An SCP2 domain-containing protein from Alicyclobacillaceae poses a mixed chemical problem: its site combines greasy methionine, phenylalanine and leucine side chains with glutamines and lysines. An antibody Fv has to cover the former without stranding the latter away from water or a polar partner.

Target: METIDARTIFAGMKTQFDPSAAKGVNAKIVYELSGHDASSWTLSVQDGALDVCEGRDDGRVQAIVRMSSDDFVKVAMGKANPMTLFMTGKLKIEGDPFLAQKFQSFFKKPDNI

Starting Fv: VH: QVQLVQSGAEVKKPGSSVKVSCKASGGTLKNLVISWVRQAPGQGLEWMGWILVSDSVTNYAQKFQGRVIITADESSNTAYMELNSLKSEDTAVYYCAKEEQDYYPRFTPPTLDPLDIWGQGTMVTVSS VL: DIVLTQTPLSLPVSLGDQASISCRSSQSLSNSYGSSYFHWYLQKPGQSPKLLIYKVSNRASGVPDRFSGSGSGTDFTLKISRVEAEDLGVYFCSQVYFVLSITFGAGTKLELK

This is the structural model for those sequences.
């Protein structure tokens, strides 16, 4: 997946979403991607319904994940570990880090690890 | 199932260093987080730090920052904990332990899972 | 820093008794989006600690159903419905704060009267 970008990754997340895992959750998280291919993404969950929009919502947001676009793509391709990026300051979480982690649990595990 | 086997007991003088090994069998350490926990005689458990073996990324408890070095060698499937500037208060059994993950993190760090597999412990005695 | 306070520190029992061990956190361990990362370990004499209960109330593999965990917020409890000789040892509560720290209580020694 040598030419993958953030838009393609977020589209893939929509197809991997498990509504039952997100039942009863009402929350909003933003990914702020910096660098050459900078973009912002707002993920909203309302009781098992996911909405993913490019751009930053001006409303209340429970967590903001900040990282470079290149690192985001590397994580999606399994070429970087988000734990490493967090410990080295390349991934930052503002707000509720448990919400940021919980959002991951709403998506099916990929076949290749 | 992964098993963790630690190096043997050590007797050290104050001011010296100790390096305890933790070798895995029945599985690889490569994608694991290995924690080190110590227990002074008759006392409770004290977390010292962890290593993500694949990336050699570490996090240390504040109490041990500057004195502990946690490393790993993927080729020998072994993690190490080195404690420097030993004092009598460092006399303890030192354990390595691994977490078990229940999901695959993609875009955020996971919260550490509980420590489900523990080594047998290594007694380190610091005395003059 | 989160401090876990266990009570009692020593719990003398007769075999067949019900036992109850409390653990109080200096800060709430509740989050809006998941279970508390709060665990119990048992260390039998001469052995390494073993995971007993994870995420408040889930028994680890091989743990008998006479063990139960409960609690939320700052107050957590481990109960043993009928103490057996193999249950004797030191019980530690534990919490995990994201990727940053693991904290243990001081331990409760379950011992015969």
């Amino acid at each position: 997946m040598e030419t993958i970008d953030a838009r393609t990754i977020f589209a893939g997340m929509k197809t991997q979403f498990d509504p039952s895992a997100a039942k009863g959750v009402n929350a909003k998280i933003v990914y702020e991607l910096s660098g050459h291919d900078a973009s912002s993404w707002t993920l909203s969950v309302q009781d098992g319904a996911l909405d993913v929009c490019e751009g930053r919502d001006d409303g209340r947001v429970q967590a903001i994940v900040r990282m470079s676009s290149d690192d985001f793509v590397k994580v999606a391709m399994g070429k970087a570990n988000p734990m490493t990026l967090f410990m080295t300051g390349k991934l930052k979480i503002e707000g509720d880090p448990f919400l940021a982690q919980k959002f991951q649990s709403f998506f099916k595990k990929p076949d290749n690890i | 199932q992964v098993q963790l086997v630690q190096s043997g007991a050590e007797v050290k003088k104050p001011g010296s260093s100790v390096k305890v090994s933790c070798k895995a069998s029945g599985g690889t350490l490569k994608n694991l987080v290995i924690s080190w926990v110590r227990q002074a005689p008759g006392q409770g458990l004290e977390w010292m730090g962890w290593i993500l073996v694949s990336d050699s990324v570490t996090n240390y408890a504040q109490k041990f920052q500057g004195r502990v070095i946690i490393t790993a060698d993927e080729s020998s499937n072994t993690a190490y904990m080195e404690l420097n500037s030993l004092k009598s208060e460092d006399t303890a059994v030192y354990y390595c332990a691994k977490e078990e993950q229940d999901y695959y993190p993609r875009f955020t760090p996971p919260t550490l899972d509980p420590l489900d597999i523990w080594g047998q412990g290594t007694m380190v005695t610091v005395s003059s | 820093d989160i401090v876990l306070t266990q009570t009692p520190l020593s719990l003398p029992v007769s075999l067949g008794d019900q036992a109850s061990i409390s653990c109080r956190s200096s800060q709430s361990l509740s989050n809006s989006y998941g279970s508390s990362y709060f665990h119990w370990y048992l260390q039998k004499p001469g052995q390494s600690p073993k995971l007993l209960i994870y995420k408040v109330s889930n028994r680890a593999s091989g743990v008998p159903d006479r063990f139960s965990g409960s609690g939320s917020g700052t107050d957590f409890t481990l109960k043993i419905s009928r103490v057996e000789a193999e249950d004797l040892g030191v019980y530690f509560c534990s919490q995990v704060y994201f990727v940053l720290s693991i904290t243990f209580g001081a331990g409760t020694k379950l011992e015969l009267k």

All structures and outcomes here are computed, so statements about binding are predictions from a modeled interface and never measurements. Numbering runs sequentially along each chain. Antibody residues are marked heavy or light, and unmarked residues belong to the target.

The first design combines heavy Val33Arg + Thr58Trp + Phe107Leu with light Tyr33Lys. Heavy Val33 touches Met83, heavy Thr58 grazes Met87, and light Tyr33 covers Val25, Leu99 and Lys102. Heavy Phe107, in CDR-H3, sits among Ile9, Met13, Tyr31, Phe72 and Ala76. Computed binding falls steeply, and no reliable pose emerges. Putting charges on greasy contacts and shrinking the pocket residue are both plausible causes.

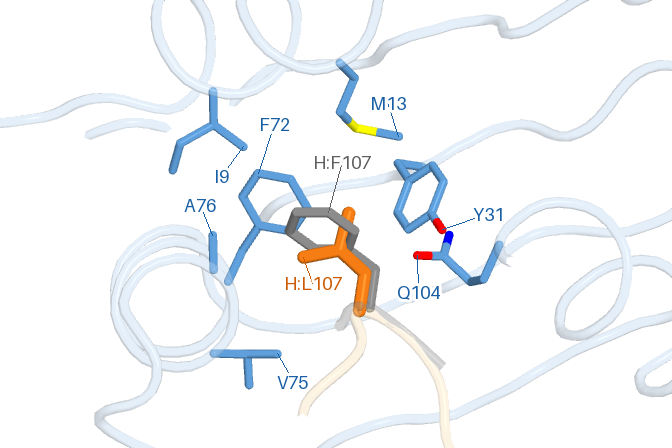
Heavy Phe107Leu near Ile9, Met13 and Phe72, with the old side chain gray, the new one orange and target residues blue. Dashes in these pictures mark polar contacts in a single prediction; the description keeps to bonds found in a majority of the models.

Again from the starting design come heavy Leu52Trp and light Asn31Arg + Tyr33Arg. Heavy Leu52 meets Asn81 and Met83, light Asn31 skims Phe98, and light Tyr33 lies against Val25, Leu99 and Lys102. This is expected to be a weaker binder. Light Arg33 only brushes Lys102, a like charge, and heavy Phe107 loses Ile9, Phe72 and Ala76. Lost hydrophobic cover probably contributes.

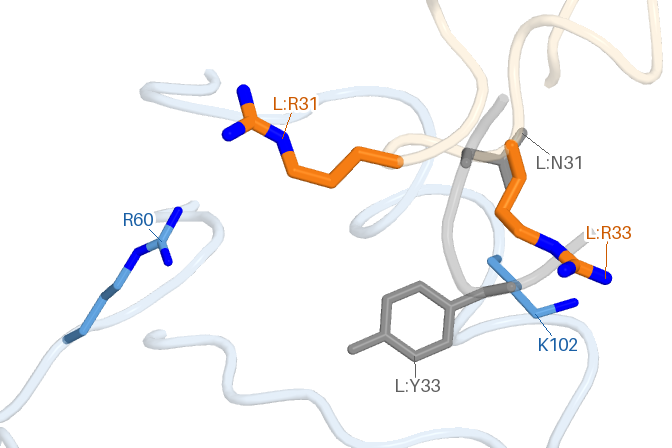
Light Tyr33Arg + Asn31Arg with Arg60 and Lys102, the old binder overlaid on the new pose.

Heavy Tyr104His + Arg106Tyr + Leu112Phe replace contacts with Pro110, Gln104 and Met83, respectively, while light Tyr33Trp enlarges the ring beside Leu99. The design comes out behind in the prediction. The pose shifts, and heavy Tyr106 reaches Ile9, Met13 and Gln16 as heavy Phe107 loses Ile9, Phe72 and Ala76. The new contacts apparently fail to repay that loss.

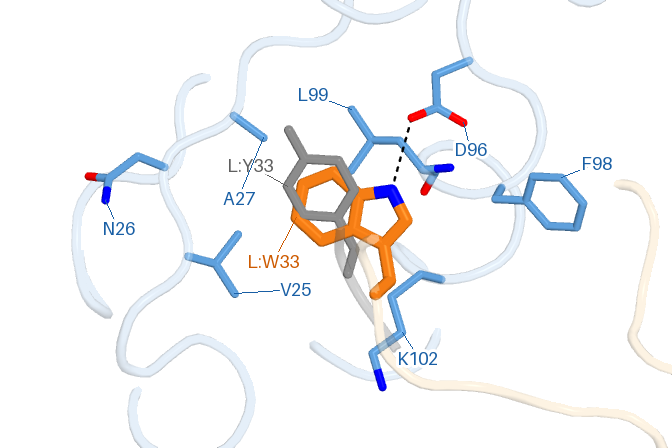
Light Tyr33Trp with Val25, Ala27, Phe98, Leu99 and Lys102.

The next design carries heavy Trp50Tyr + Asp55Ser + Arg106Asn + Thr111Ile. In that order, the old residues cover Met83 and Met87, hydrogen-bond to Thr84, touch Gln104, and hydrogen-bond to Gln101. Computed binding goes down. Heavy Ser55 keeps its bond, but the smaller heavy Tyr50 misses Met87 and heavy Thr108 loses its bond to the Ala100 backbone. Either loss could matter.

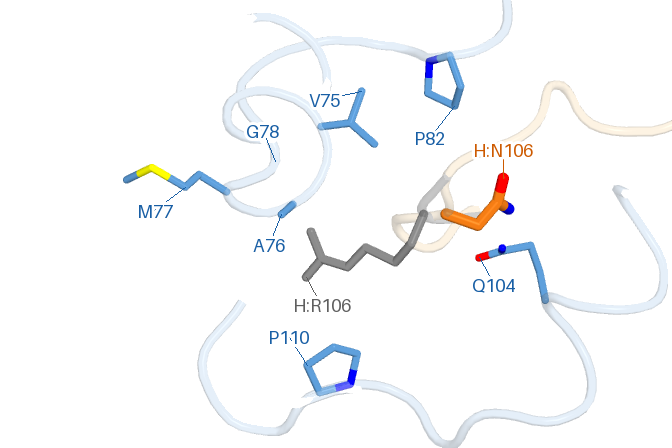
Heavy Arg106Asn with Ala76, Gln104 and Pro110.

Heavy Asn59Phe + Tyr104Phe + Thr108Ser come with light Tyr37Asp. The old heavy residues touch Met87, Pro110, and Val65 and Ala100, respectively; light Tyr37 touches Phe98 and hydrogen-bonds to Gln101. Predicted binding is about level. Heavy Ser108 keeps the bond to the Ala100 backbone, light Asp37 has no lasting contact, and heavy Phe104 adds Lys109 and a backbone bond to Gln104. Gains and losses may cancel.

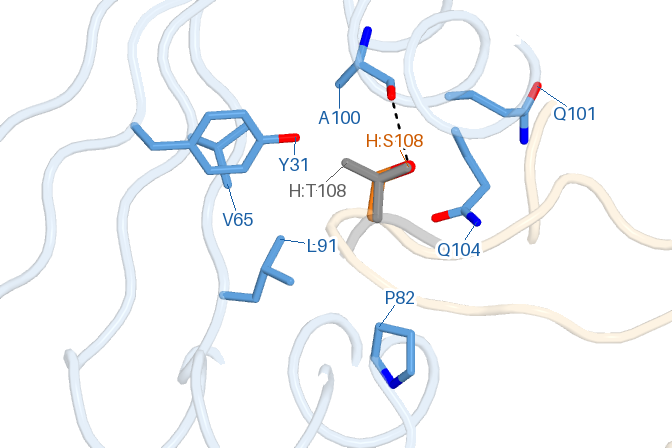
Heavy Thr108Ser with Val65, Ala100 and Gln104.

Heavy Thr58Val + Thr111Val and light Tyr33Phe remove hydroxyls near Met87, Gln101 and Leu99, respectively. Computed binding hardly moves. Heavy Val111 trades the Gln101 hydrogen bond for packing against Phe98 and Gln101, and light Ser32 gains bonds to Asp96, which may compensate.

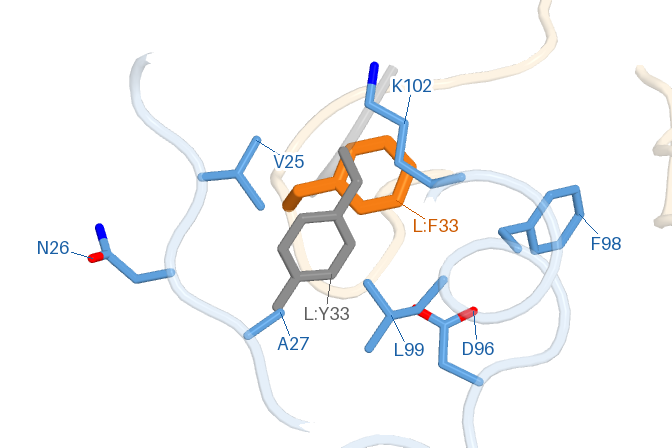
Light Tyr33Phe with Asp96, Phe98, Leu99 and Lys102.

Light Tyr33Phe alone alters the residue covering Val25, Leu99 and Lys102. Expected affinity is essentially unchanged. Phenylalanine keeps those neighbors, suggesting that the ring does the work here.

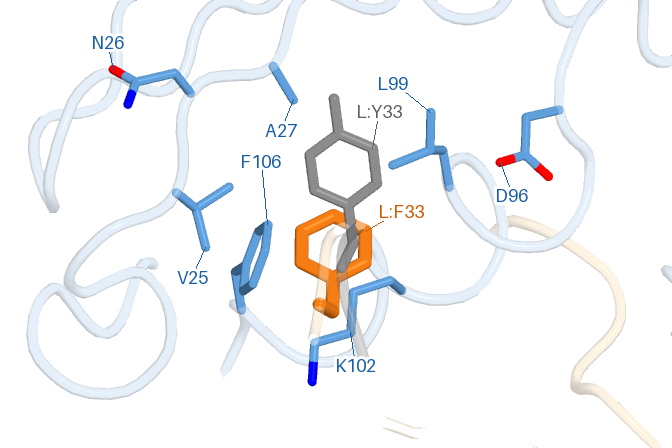
Light Tyr33Phe with Val25, Leu99 and Lys102.

Heavy Asp55Thr + Arg106Leu + Phe107Leu alter the Thr84 bond, the Gln104 contact and the pocket residue. Light Phe98Met replaces a ring against Phe86, Ile93 and Pro97. The set is expected to reduce affinity sharply, and the complex cannot be modeled with confidence. Heavy Leu107 is common to both such collapses, which makes it a suspect without isolating it.

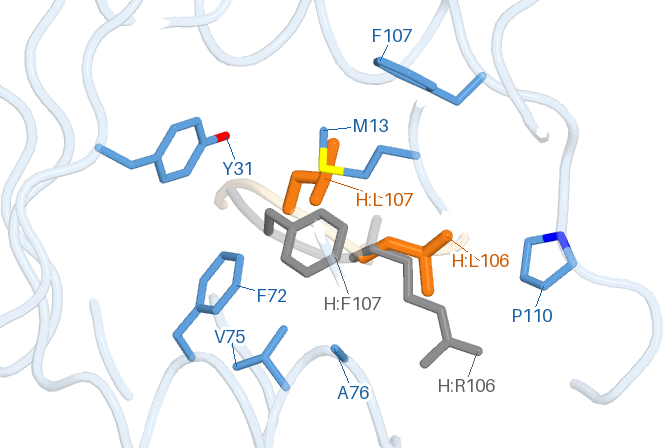
Heavy Phe107Leu + Arg106Leu with Met13, Tyr31, Phe72 and Ala76.

Heavy Phe107Trp alone changes the ring among Ile9, Met13, Tyr31, Phe72 and Ala76. The prediction is a near tie. Tryptophan keeps all those contacts and the backbone bond to Gln104, so the pocket seems to accept a larger aromatic without rewarding it.

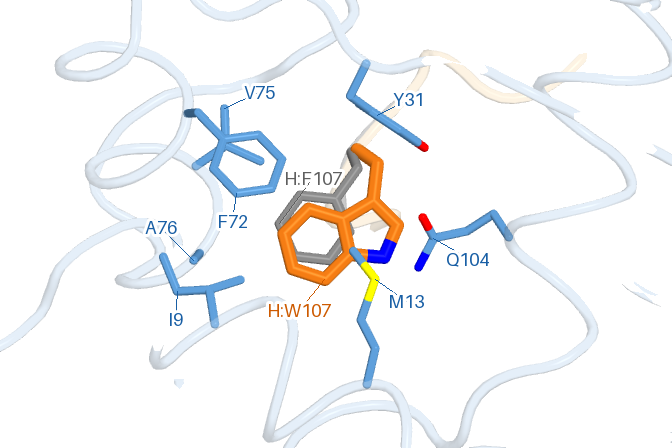
Heavy Phe107Trp with Ile9, Met13, Tyr31, Phe72 and Ala76.

Heavy Val57Asn + Thr111Glu join light Tyr33Trp. Heavy Val57 touches Thr84 and Met87, heavy Thr111 bonds to Gln101, and light Tyr33 spans Val25, Leu99 and Lys102. A much weaker binder is expected. Heavy Asn57 loses Met87, light Trp33 loses Val25, and heavy Glu111 meets Gln101 without the old bond. Burying an unpaired charge may add to the cost.

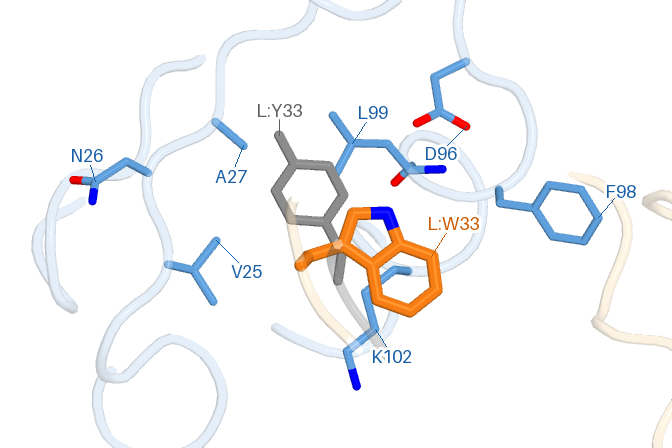
Light Tyr33Trp with Val25, Leu99 and Lys102.

Light Asn31Tyr changes a CDR-L1 residue that only skims Phe98. Computed binding goes up. The new ring rests against Phe98, light Ser32 bonds to Asp96, and light Tyr33 bonds to the Asn26 backbone. Aromatic packing probably helps settle the loop. This becomes the best design so far and the base for what follows.

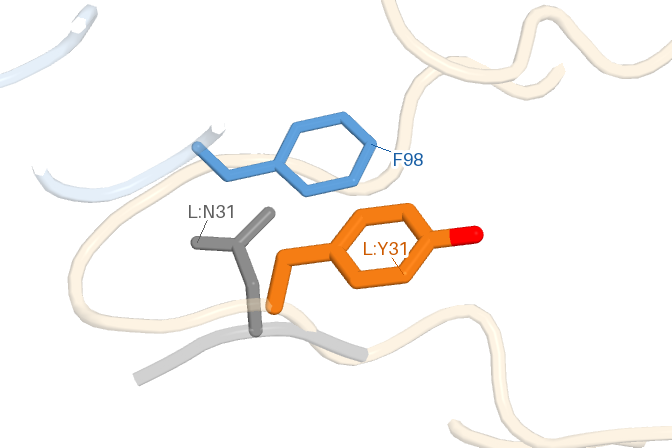
Light Asn31Tyr with Phe98.

Heavy Val33Trp enlarges a CDR-H1 contact with Met83. The design comes out far behind the best design so far in the prediction. Tryptophan still touches Met83, but light Tyr37 loses its Gln101 bond as nearby contacts rearrange. The position may be too tight for a long or bulky side chain, consistent with the earlier arginine.

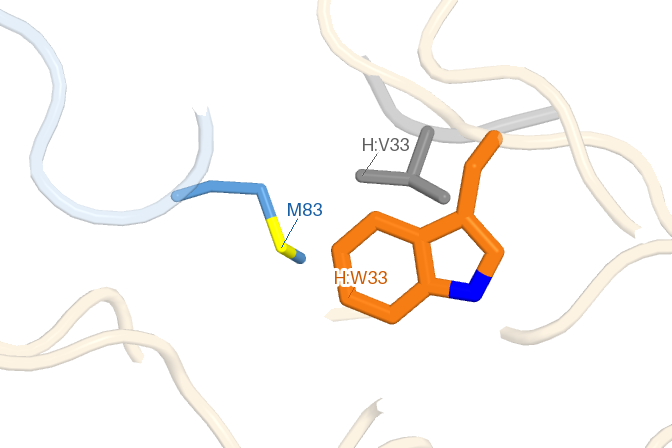
Heavy Val33Trp with Met83.

Heavy Tyr103Asp + Pro109Val come with light Ser35Asp. Only heavy Pro109 has lasting contacts beforehand, with Pro82, Met83 and Phe86. The combination is expected to enhance affinity. Heavy Asp103 forms a salt bridge with Lys109, and light Asp35 with Lys102. Heavy Val109 reaches Ile93, Ala100 and Gln101 and makes a backbone bond to Gln104, while heavy Phe107 leaves Ile9 and Tyr31. Charge pairing and a reseated loop could both contribute, and all three changes carry forward.

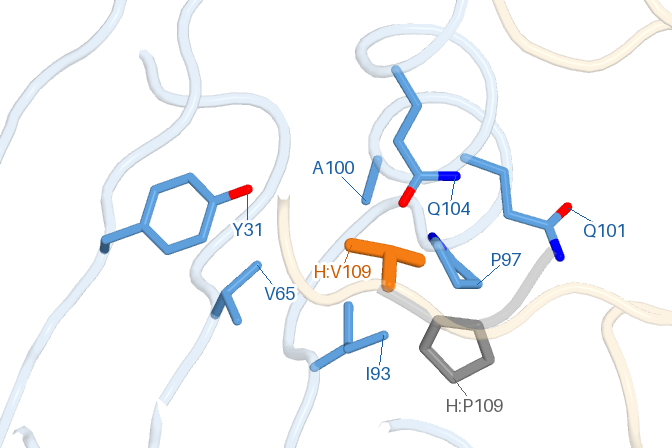
Heavy Pro109Val with Ile93, Ala100, Gln101 and Gln104.

On that base come heavy Arg106Phe + Asp113Asn + Pro114His and light Phe38Leu. Heavy Arg106 now touches Pro110; the others make no persistent target contact. The result is expected to be a stronger binder. Heavy Phe106 lies against Ile9, Gly12, Met13, Gln16 and Phe107, while the other new residues stay off the target. The ring plausibly suits this mostly nonpolar surface, though indirect effects remain possible. Tyrosine reached here in a design predicted to be weaker, so the surrounding loop may matter. All four changes are kept.

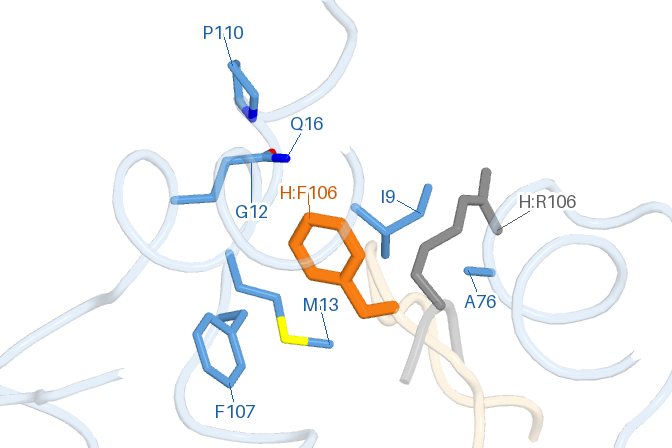
Heavy Arg106Phe with Ile9, Gly12, Met13, Gln16 and Phe107.

Heavy Leu52Thr + Asn59His alter contacts with Asn81 and Met87. They come with light Gly34Ala + Phe98Tyr, where the glycine grazes Phe98, Leu99 and Lys102 and the ring meets Phe86, Ile93, Pro97, Phe98 and Gln101. Computed binding drops below the best design so far. Heavy Thr52 makes only glancing contact, while light Tyr98 keeps the same neighbors. Looser packing or a hydroxyl in greasy surroundings could be responsible, but the contacts do not settle it.

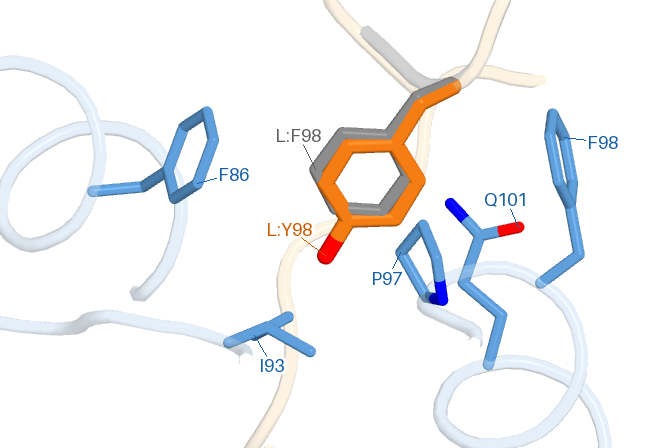
Light Phe98Tyr with Phe86, Ile93, Pro97 and Phe98.

Light Gly34Glu alone replaces the glycine at the edge of Phe98, Leu99 and Lys102. Predicted binding stays about the same, and the change is not kept. The glutamate finds no lasting partner, suggesting that an acid gains little from merely being near a lysine.

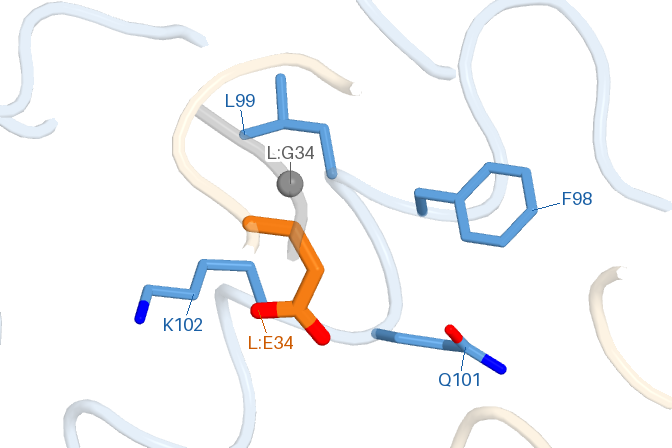
Light Gly34Glu with Phe98, Leu99 and Lys102.

The best design overall carries heavy Tyr103Asp + Arg106Phe + Pro109Val + Asp113Asn + Pro114His and light Asn31Tyr + Ser35Asp + Phe38Leu. It is expected to bind far more strongly than the start, and its interface is modeled with confidence.

Final Fv: VH: QVQLVQSGAEVKKPGSSVKVSCKASGGTLKNLVISWVRQAPGQGLEWMGWILVSDSVTNYAQKFQGRVIITADESSNTAYMELNSLKSEDTAVYYCAKEEQDDYPFFTVPTLNHLDIWGQGTMVTVSS VL: DIVLTQTPLSLPVSLGDQASISCRSSQSLSYSYGDSYLHWYLQKPGQSPKLLIYKVSNRASGVPDRFSGSGSGTDFTLKISRVEAEDLGVYFCSQVYFVLSITFGAGTKLELK

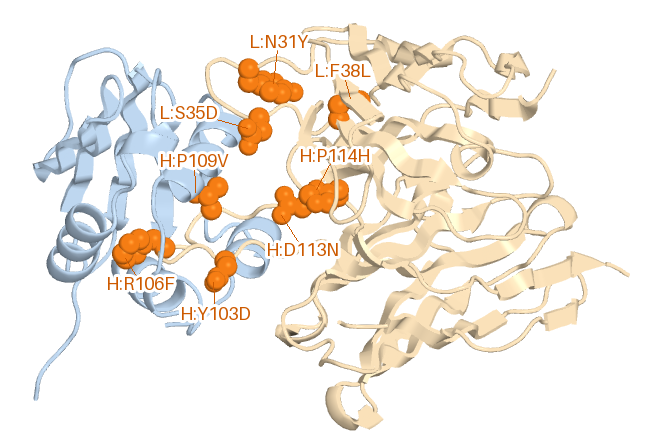
The final complex, with the target pale blue, the binder pale orange and side chains that differ from the start as orange spheres.

The predictions favor a largely hydrophobic CDR-H3 secured by hydrogen bonds. Heavy Phe106 covers Ile9 and Met13, and heavy Phe107 now meets Pro82. Heavy Thr108 bonds to Tyr31 beside Phe72, heavy Val109 reaches Val65 and Ala100, and heavy Pro110 covers Met83 and Phe86, with the loop's backbone bonding to Gln101 and Gln104. Heavy Trp50 and Val57 supply nonpolar cover for Met87, while heavy Asp55 bonds to Thr84.

On the light chain, they favor rings at position 31 against Phe98, at 33 against Leu99, and at 98 against Phe86 and Ile93. Acids look useful where they can pair with a lysine: light Asp35 keeps its bridge to Lys102, although the heavy Asp103 bridge does not persist in the final model.

The clearest thing to avoid is bulk at heavy position 33. On weaker evidence from combined changes, the predictions also disfavor leucine at heavy 107, glutamate at heavy 111, and positive charge or tryptophan at light 33.